Biochemist: The target is a bacterial DUF1818 domain-containing protein: MRVLKKGNGWRIGVNPVAREFKGLVGTDEWAVELTEAELNDFCRLLRQLADTMQQMESELMDEEKIACEAESSLLWMEVEGYPHAYSLRFILNSGRGVEGKWDSTVVRDLIQAAAMLDVF

The starting antibody Fv, numbered sequentially along each chain, is: VH: QVQLVQSGAEVKKPGASVKVSCKASGYKASIADIHWVRQAPGQGLEWMGYISMFFGQIKYHQNFKDRVTMTRDTSISTAYMELSRLRSDDTAVYYCARGDLEIGLHKTFVYWGQGTTVTVSS VL: DIVMSQSPSSLSASVGDRVTITCKSSQSLLARIGAEEYFAWYQQKPGKSPKLLIYWVSTRASGVPDRFSGSGSGTDFTLTISSLQPEDFATYYCQQSFPISTFGQGTKLEIK

Here is the predicted structure of the unmutated complex.
């Protein structure tokens, strides 16, 4: 069953019957297709970075702009900003040249949607 | 006010290891990433990798990942870079560097250590 | 890795001259979202650590004289010194740092 979750400034979805590119991520203005493995890594790394930023928030005395990154063989991902309000970006390690960025106003909802997305 | 103070010069033989320290003080020293950049005599700057002072997260440049180890001791705000199996072409000045978190510069090096000269000769 | 190529490798100029140093990336930084935010220029004098001059392509770092300016987009970036001063004798490096850092090979500026 195809699933597309969307909100203001973000989209994430899966189409299990697609031949090669079963995943989709994007904004209102753009979307990129991902393989199943790339979507799985996207969601996993996003959770990892969200957990890291949550831990940082609990330990800061003052609000600071910080950055954290995570990587797999398939993609690189970074969050940047305040622990409670940060932007997200990623780059695929493939020759396709795929990358994307979400501003800090939408990332929390994207994280929640990714966590609730049915995996393959 | 931000200071990065590095350990002193080292002379090593091929095959040995060297461990350079970088003591950070000042604004957000406990959470800023520490990057390592080297410069061979008469050559340009070469980025080696970084360690996060807060989480200990590490990223190495592929050219060094088999020989470099970056560590930190948060109790004294000190980062370390150890390079093993030294070769004569590892002769260089080794710098630590960091960004400025007030501006949001994380991978642009606003503050630099004074440099540590490592000479590898037989 | 993105390769950063500087031109010229060295140059000689007189006090008061306008000089331009170029840096070319092997891949368009426009093609990477946010990558131009990670483009910088550094100055290094003999025996000293590098000093940040310009970040985000064109923003001068604190304390940098306004005769220094940066510009560019995509693959082509420039550092301009509008009126060369004796203290500007140095080697200049460009840097891109998204997602990993690479430096240009440097441009040595010699004052005639």
């Amino acid at each position: 069953m195809r699933v597309l979750k969307k909100g203001n400034g973000w989209r994430i979805g899966v189409n299990p019957v697609a031949r090669e590119f079963k995943g989709l991520v994007g904004t209102d203005e753009w979307a990129v297709e991902l393989t199943e493995a790339e979507l799985n890594d996207f969601c996993r790394l996003l959770r990892q970075l969200a957990d890291t930023m949550q831990q940082m928030e609990s330990e800061l005395m003052d609000e600071e702009k910080i950055a954290c990154e995570a990587e797999s063989s398939l993609l690189w991902m970074e969050v940047e900003g305040y622990p409670h309000a940060y932007s997200l970006r990623f780059i695929l390690n493939s020759g396709r040249g795929v990358e994307g960025k979400w501003d800090s106003t939408v990332v929390r909802d994207l994280i929640q949607a990714a966590a609730m997305l049915d995996v393959f | 006010q931000v200071q990065l103070v590095q350990s002193g010069a080292e002379v090593k033989k091929p095959g040995a290891s060297v461990k350079v320290s970088c003591k950070a003080s000042g604004y957000k020293a406990s959470i800023a990433d520490i990057h390592w950049v080297r410069q061979a005599p008469g050559q340009g700057l070469e980025w080696m990798g970084y360690i996060s002072m807060f989480f200990g997260q590490i990223k190495y440049h592929q050219n060094f990942k088999d020989r470099v180890t970056m560590t930190r001791d948060t109790s004294i705000s000190t980062a370390y870079m150890e390079l093993s199996r030294l070769r004569s072409d590892d002769t260089a000045v080794y710098y630590c560097a960091r960004g400025d978190l007030e501006i949001g510069l994380h991978k642009t090096f606003v503050y630099w250590g004074q440099g540590t000269t490592v000479t590898v000769s037989s | 890795d993105i390769v950063m190529s500087q031109s010229p490798s060295s140059l000689s100029a007189s006090v008061g001259d306008r000089v331009t140093i170029t840096c070319k990336s092997s891949q368009s930084l426009l093609a990477r979202i946010g990558a131009e935010e990670y483009f910088a220029w550094y100055q290094q004098k003999p025996g000293k650590s590098p000093k940040l001059l310009i970040y985000w392509v064109s923003t001068r770092a604190s304390g940098v004289p306004d005769r220094f300016s940066g510009s560019g987009s995509g693959t082509d970036f420039t550092l301009t010194i509008s009126s060369l001063q004796p203290e500007d004798f140095a080697t200049y490096y460009c840097q891109q740092s998204f997602p990993i850092s690479t430096f240009g090979q440097g441009t040595k500026l010699e004052i005639k």

Structural biologist: Every structure and outcome here is a computed prediction, with no binding measurements behind it.

Biochemist: Heavy-chain E102 has no steady target contact, and light-chain E37 grazes target R89 and K101. Does E102N/E37K strengthen or weaken the complex?

Structural biologist: It is predicted to weaken it greatly, leaving no reliable binding arrangement. Lysine may be repelled by those positive target residues, though either change could be responsible.

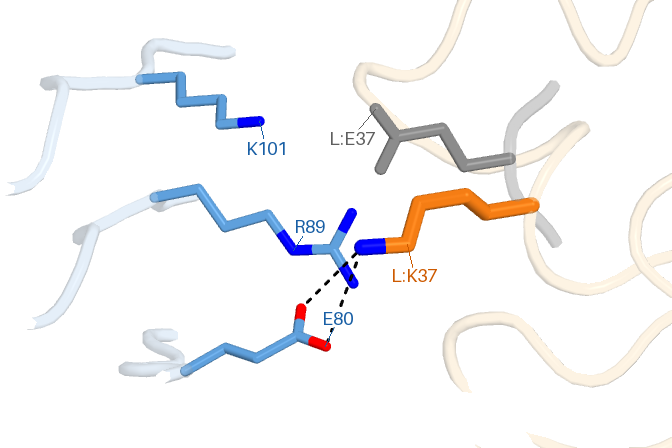
Light-chain E37K is shown near target E80, R89 and K101, with the old side chain gray, the new one orange and target residues blue. Here and below, any dashes link polar atoms that lie close in one sampled model; the discussion ignores those that don't recur across predictions.

Biochemist: Heavy-chain H106 rests against target K65, I66, A67 and E80, while its neighbor K107 forms salt bridges with target E69 and E78. True or false: H106W/K107R makes a weaker binder.

Structural biologist: True, predicted binding is far weaker, and the antibody cannot be placed confidently. The larger side chains may crowd this part of CDR-H3.

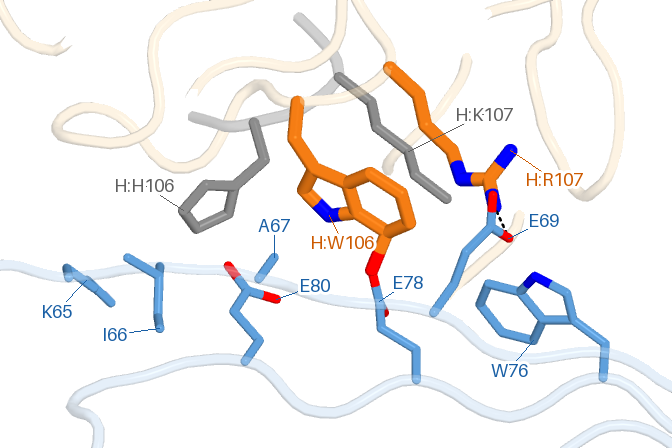
Heavy-chain H106W/K107R is shown with target K65, I66, A67, E69, E78 and E80.

Biochemist: Imagine heavy-chain I103D/H106I, replacing that histidine and an isoleucine with no consistent contact. How would affinity compare?

Structural biologist: Predicted affinity is lower. The aspartate finds no partner, and the new isoleucine keeps target K65, I66 and A67 but loses E80, which may prefer a polar neighbor.

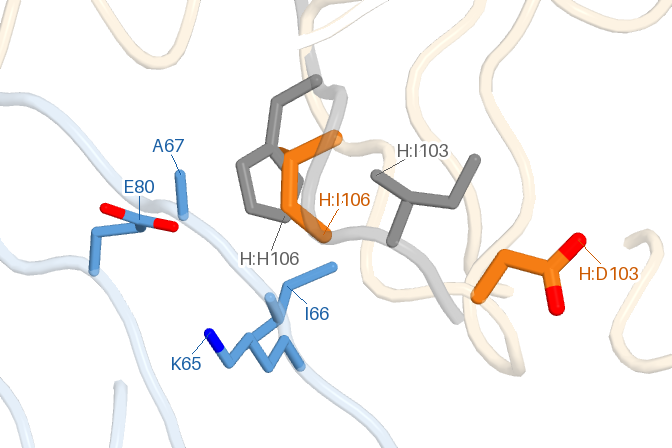
Heavy-chain I103D/H106I is shown with target K65, I66, A67 and E80.

Biochemist: Heavy-chain K28 touches target E64, and heavy-chain F55 lies against the target helix at T52, Q55 and M56. Does the K28R/F55N variant bind less well?

Structural biologist: No, about as well in the model, so the starting sequence remains the working design. Arginine pairs with target E64, touches L60 and hydrogen-bonds to the E59 backbone, while asparagine only brushes T52. The gains and losses may cancel.

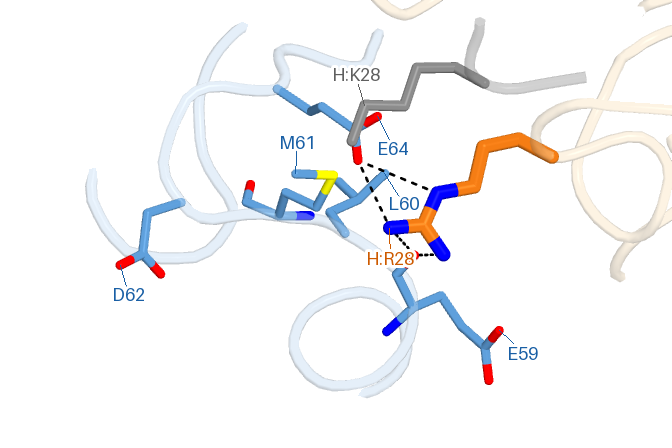
Heavy-chain K28R is shown with target E59, L60 and E64.

Biochemist: Light-chain I33 lies along target E99, G100 and K101, its backbone bonding to E99, and light-chain P99 meets target W76. Would you keep or drop I33L/P99R?

Structural biologist: Keep it; predicted binding improves, making this the working design. Arginine retains target W76 and adds a salt bridge to E71 and a hydrogen bond to N93. Leucine adds a backbone hydrogen bond to target R89. These polar links plausibly outweigh the salt bridges the heavy chain loses, but neither change is isolated.

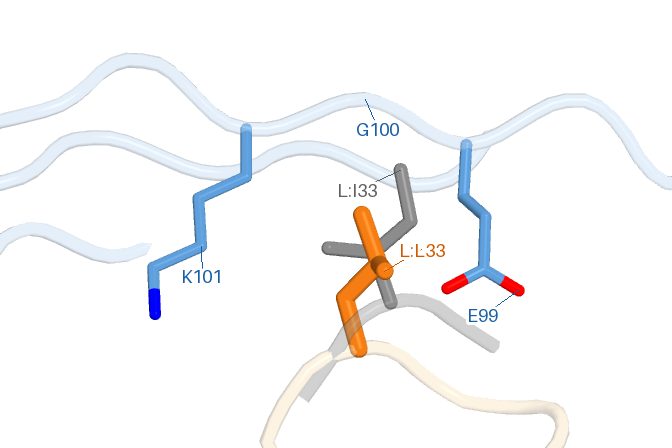
Light-chain I33L is shown with target E99, G100 and K101.

Biochemist: Heavy-chain F54H/light-chain R99W replaces a phenylalanine touching target M56 and E59, along with that new arginine. Does the grip weaken or strengthen?

Structural biologist: The predicted grip weakens sharply, with no dependable pose. Tryptophan cannot make arginine's salt bridge, and histidine offers the target helix a less hydrophobic ring; either could matter.

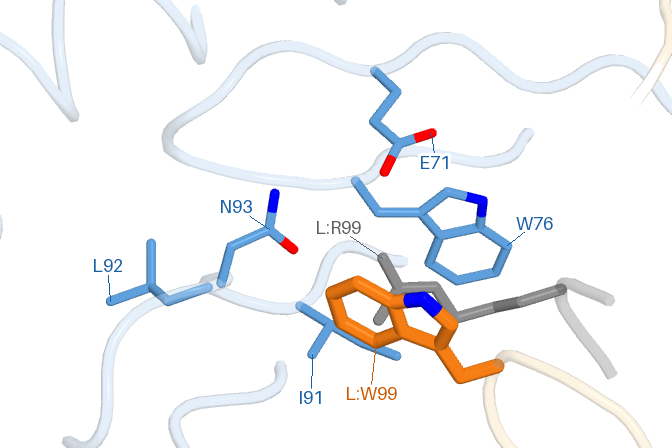
Light-chain R99W is shown with target E71, W76 and N93.

Biochemist: Heavy-chain Y27 and Y50 touch and hydrogen-bond to target E64 and E69, respectively. Does Y27D/Y50R strengthen or weaken the complex?

Structural biologist: Neither, by prediction, so it is not adopted. Arginine forms a salt bridge with target E69, but aspartate puts negative charge beside E64, perhaps offsetting that gain. Heavy-chain K59 also switches from target E69 to E71.

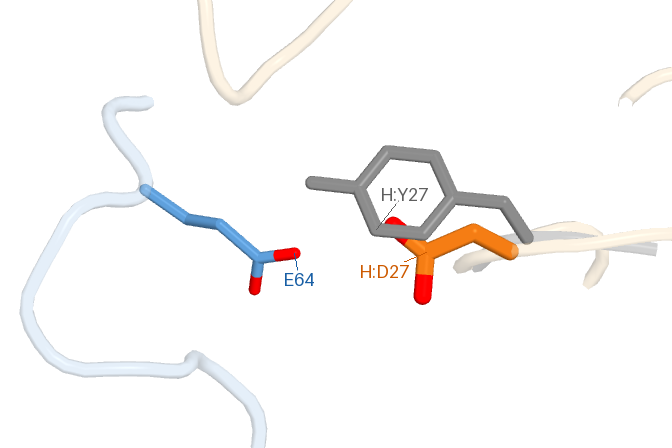
Heavy-chain Y27D is shown with target E64.

Biochemist: Heavy-chain Y50H/Q57Y changes the tyrosine at target E69 and a glutamine bonded to that glutamate's backbone. True or false: binding gets weaker.

Structural biologist: False; computed binding barely shifts, and the working design stays. Both new residues hydrogen-bond to target E69, and the new tyrosine also reaches A70 and E71. This patch seems to accept several hydrogen-bond donors.

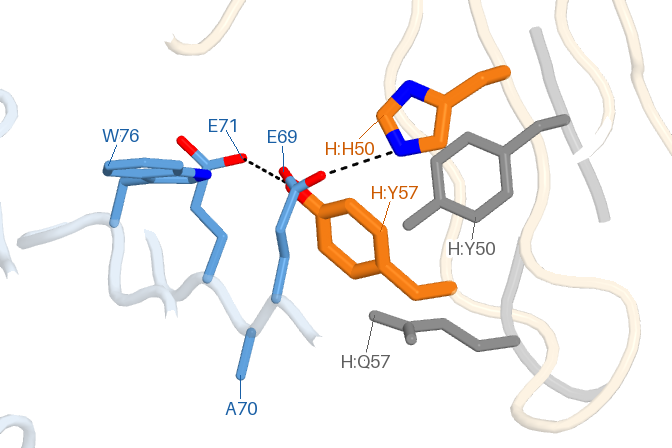
Heavy-chain Y50H/Q57Y is shown with target E69, A70 and E71.

Biochemist: Heavy-chain I31 contacts target M56 and E59, while light-chain Y38 hydrogen-bonds to target E78 and R89. Imagine changing only I31L/Y38F. How would affinity compare?

Structural biologist: It is predicted to be much lower. The pose shifts, taking leucine to target L60 and E64, and phenylalanine to W76, R89 and I91. Both changes look conservative, but the lost hydroxyl or altered branching may disturb how the antibody seats.

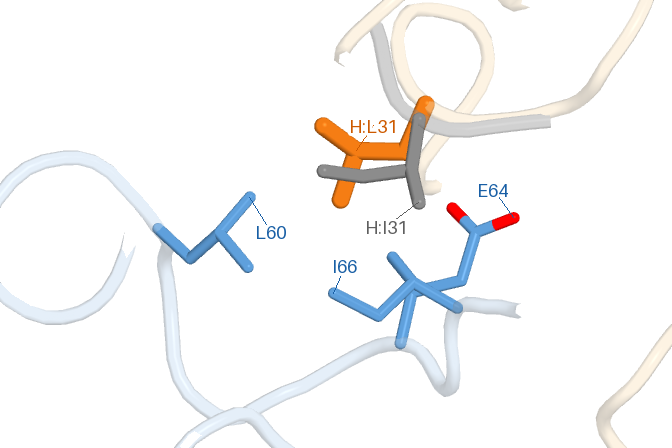
Heavy-chain I31L is shown with target L60, E64 and I66, the old binder overlaid on the new pose.

Biochemist: Heavy-chain K28 now bonds to target E64 and the E59 backbone, while heavy-chain F55 still covers target T52, Q55 and M56. Does K28R/F55N bind less well than this working design?

Structural biologist: No, it is predicted to bind better and is carried forward. Arginine keeps those bonds and adds target M61, while asparagine skims T52. Heavy-chain F54 gains target Q55, and heavy-chain L101 gains target I66. The same pair was neutral earlier, so its benefit apparently depends on the light-chain changes.

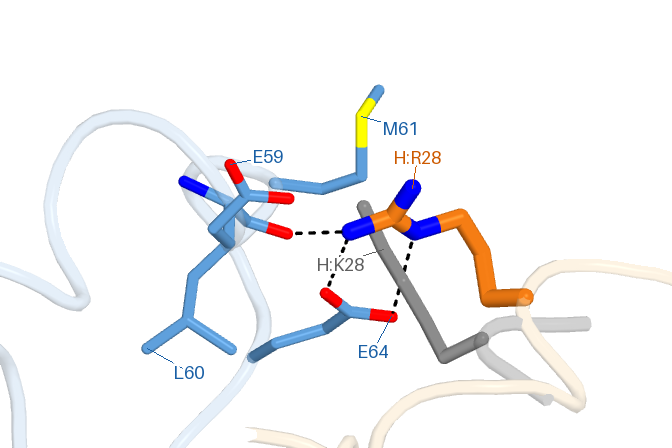
Heavy-chain K28R is shown with target E59, L60, M61 and E64.

Biochemist: Heavy-chain H106 has its original contacts plus a hydrogen bond to target E80, and light-chain R32 lies against target E99 in a salt bridge. Keep or drop H106D/R32K?

Structural biologist: Drop it; predicted binding suffers. Lysine preserves the bridge, but aspartate retains only target A67. A short, negative side chain probably fits poorly beside target E80, although lysine may contribute to the loss.

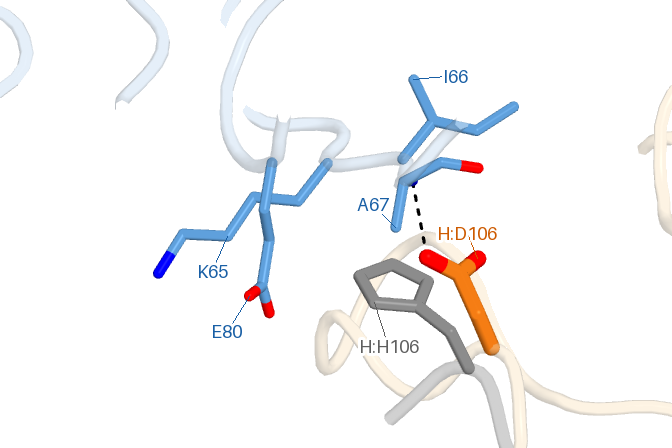
Heavy-chain H106D is shown with target K65, I66, A67 and E80.

Biochemist: Heavy-chain N55 scarcely reaches target T52, whereas light-chain R99 engages target E71, W76 and N93. Does N55H/R99L loosen or tighten the grip?

Structural biologist: It loosens the modelled grip. Histidine settles against target T52, and leucine against W76 and I91, but this packing apparently cannot replace arginine's salt bridge and hydrogen bond.

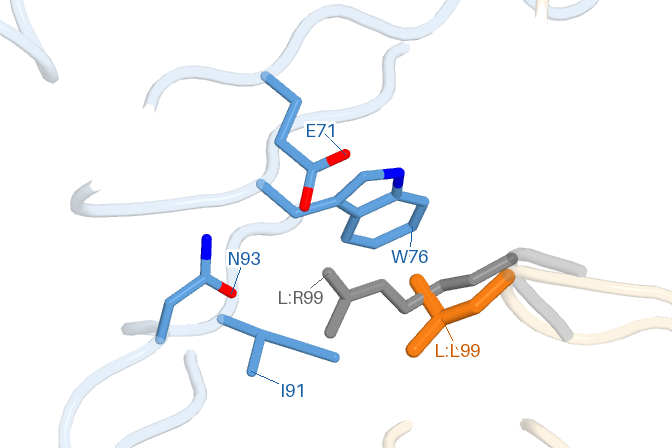
Light-chain R99L is shown with target E71, W76, I91 and N93.

Biochemist: Heavy-chain E102 sits against the like-charged target E63, and heavy-chain H106 still spans target K65 to A67 and E80. Does E102R/H106F strengthen or weaken the complex?

Structural biologist: Neither, in the prediction, so the working design stands. Arginine only grazes target E64 to I66, and phenylalanine contacts A67 and E69. Relieved repulsion might balance the lost histidine contacts, or phenylalanine may simply be an adequate substitute.

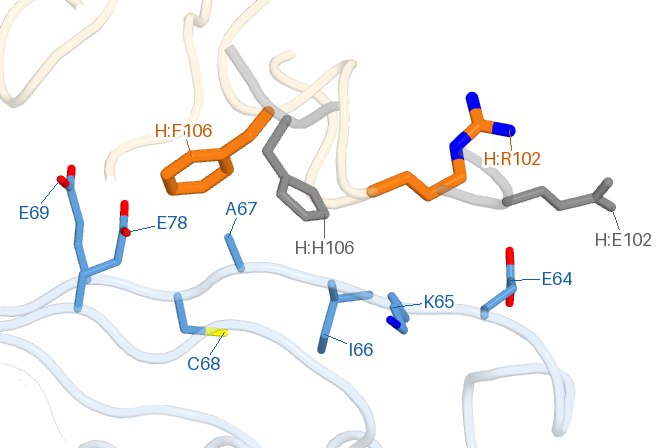
Heavy-chain E102R/H106F is shown with target E64, K65, I66, A67 and E69.

Biochemist: Heavy-chain R28 engages target E59, M61 and E64, and light-chain F98 rests on target W76, R89 and I91. True or false: R28K/F98Y makes a weaker binder.

Structural biologist: False, it is predicted to bind more strongly and is kept. Tyrosine stays against target R89 and I91, adding a hydrogen bond to E99 and a backbone bond to R89. Lysine merely brushes target M61. The added hydroxyl is a plausible cause, though the changes come together and other contacts rearrange.

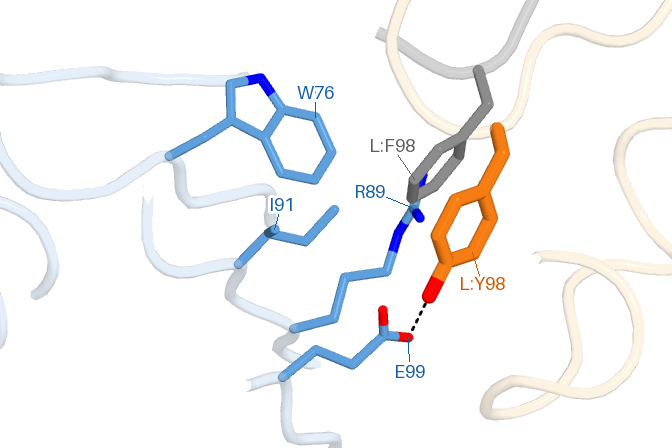
Light-chain F98Y is shown with target W76, R89, I91 and E99.

Biochemist: Which design is best overall?

Structural biologist: The one with heavy-chain F55N and light-chain I33L/F98Y/P99R, heavy-chain position 28 having returned to lysine. Its predicted binding is far better than the starting design's: VH: QVQLVQSGAEVKKPGASVKVSCKASGYKASIADIHWVRQAPGQGLEWMGYISMFNGQIKYHQNFKDRVTMTRDTSISTAYMELSRLRSDDTAVYYCARGDLEIGLHKTFVYWGQGTTVTVSS VL: DIVMSQSPSSLSASVGDRVTITCKSSQSLLARLGAEEYFAWYQQKPGKSPKLLIYWVSTRASGVPDRFSGSGSGTDFTLTISSLQPEDFATYYCQQSYRISTFGQGTKLEIK

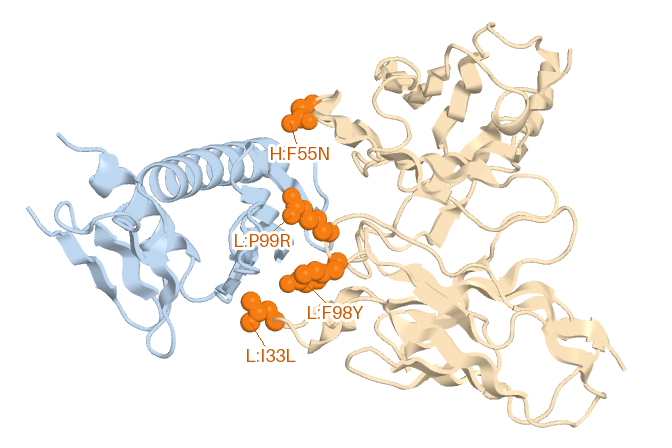
The final complex is shown with the target pale blue, the binder pale orange and side chains that differ from the start as orange spheres.

Biochemist: What does this target want from a binder?

Structural biologist: The predictions favor side chains that combine packing with polar bonds across its glutamate-rich strands. In the light chain, that means arginine at 99 for target E71, W76 and N93, and tyrosines at 38 and 98 around target E80, R89 and E99, with leucine at 33 alongside.

In the heavy chain, they favor hydrophobic I31 and F54 against the target helix, while position 55 can be small and polar. Hydrogen-bond donors at heavy-chain 50 and 57 and lysines at 59 and 107 suit the acidic patch around target E69. Histidine fits heavy-chain 106; of its replacements, only phenylalanine, paired with E102R, holds level.

They disfavor variants that remove light-chain R99, put lysine at light-chain 37, enlarge heavy-chain 106 and 107 together, or combine heavy-chain I31L with light-chain Y38F. These preferences are inferred from paired changes, and a pair that is neutral in one background can help in another.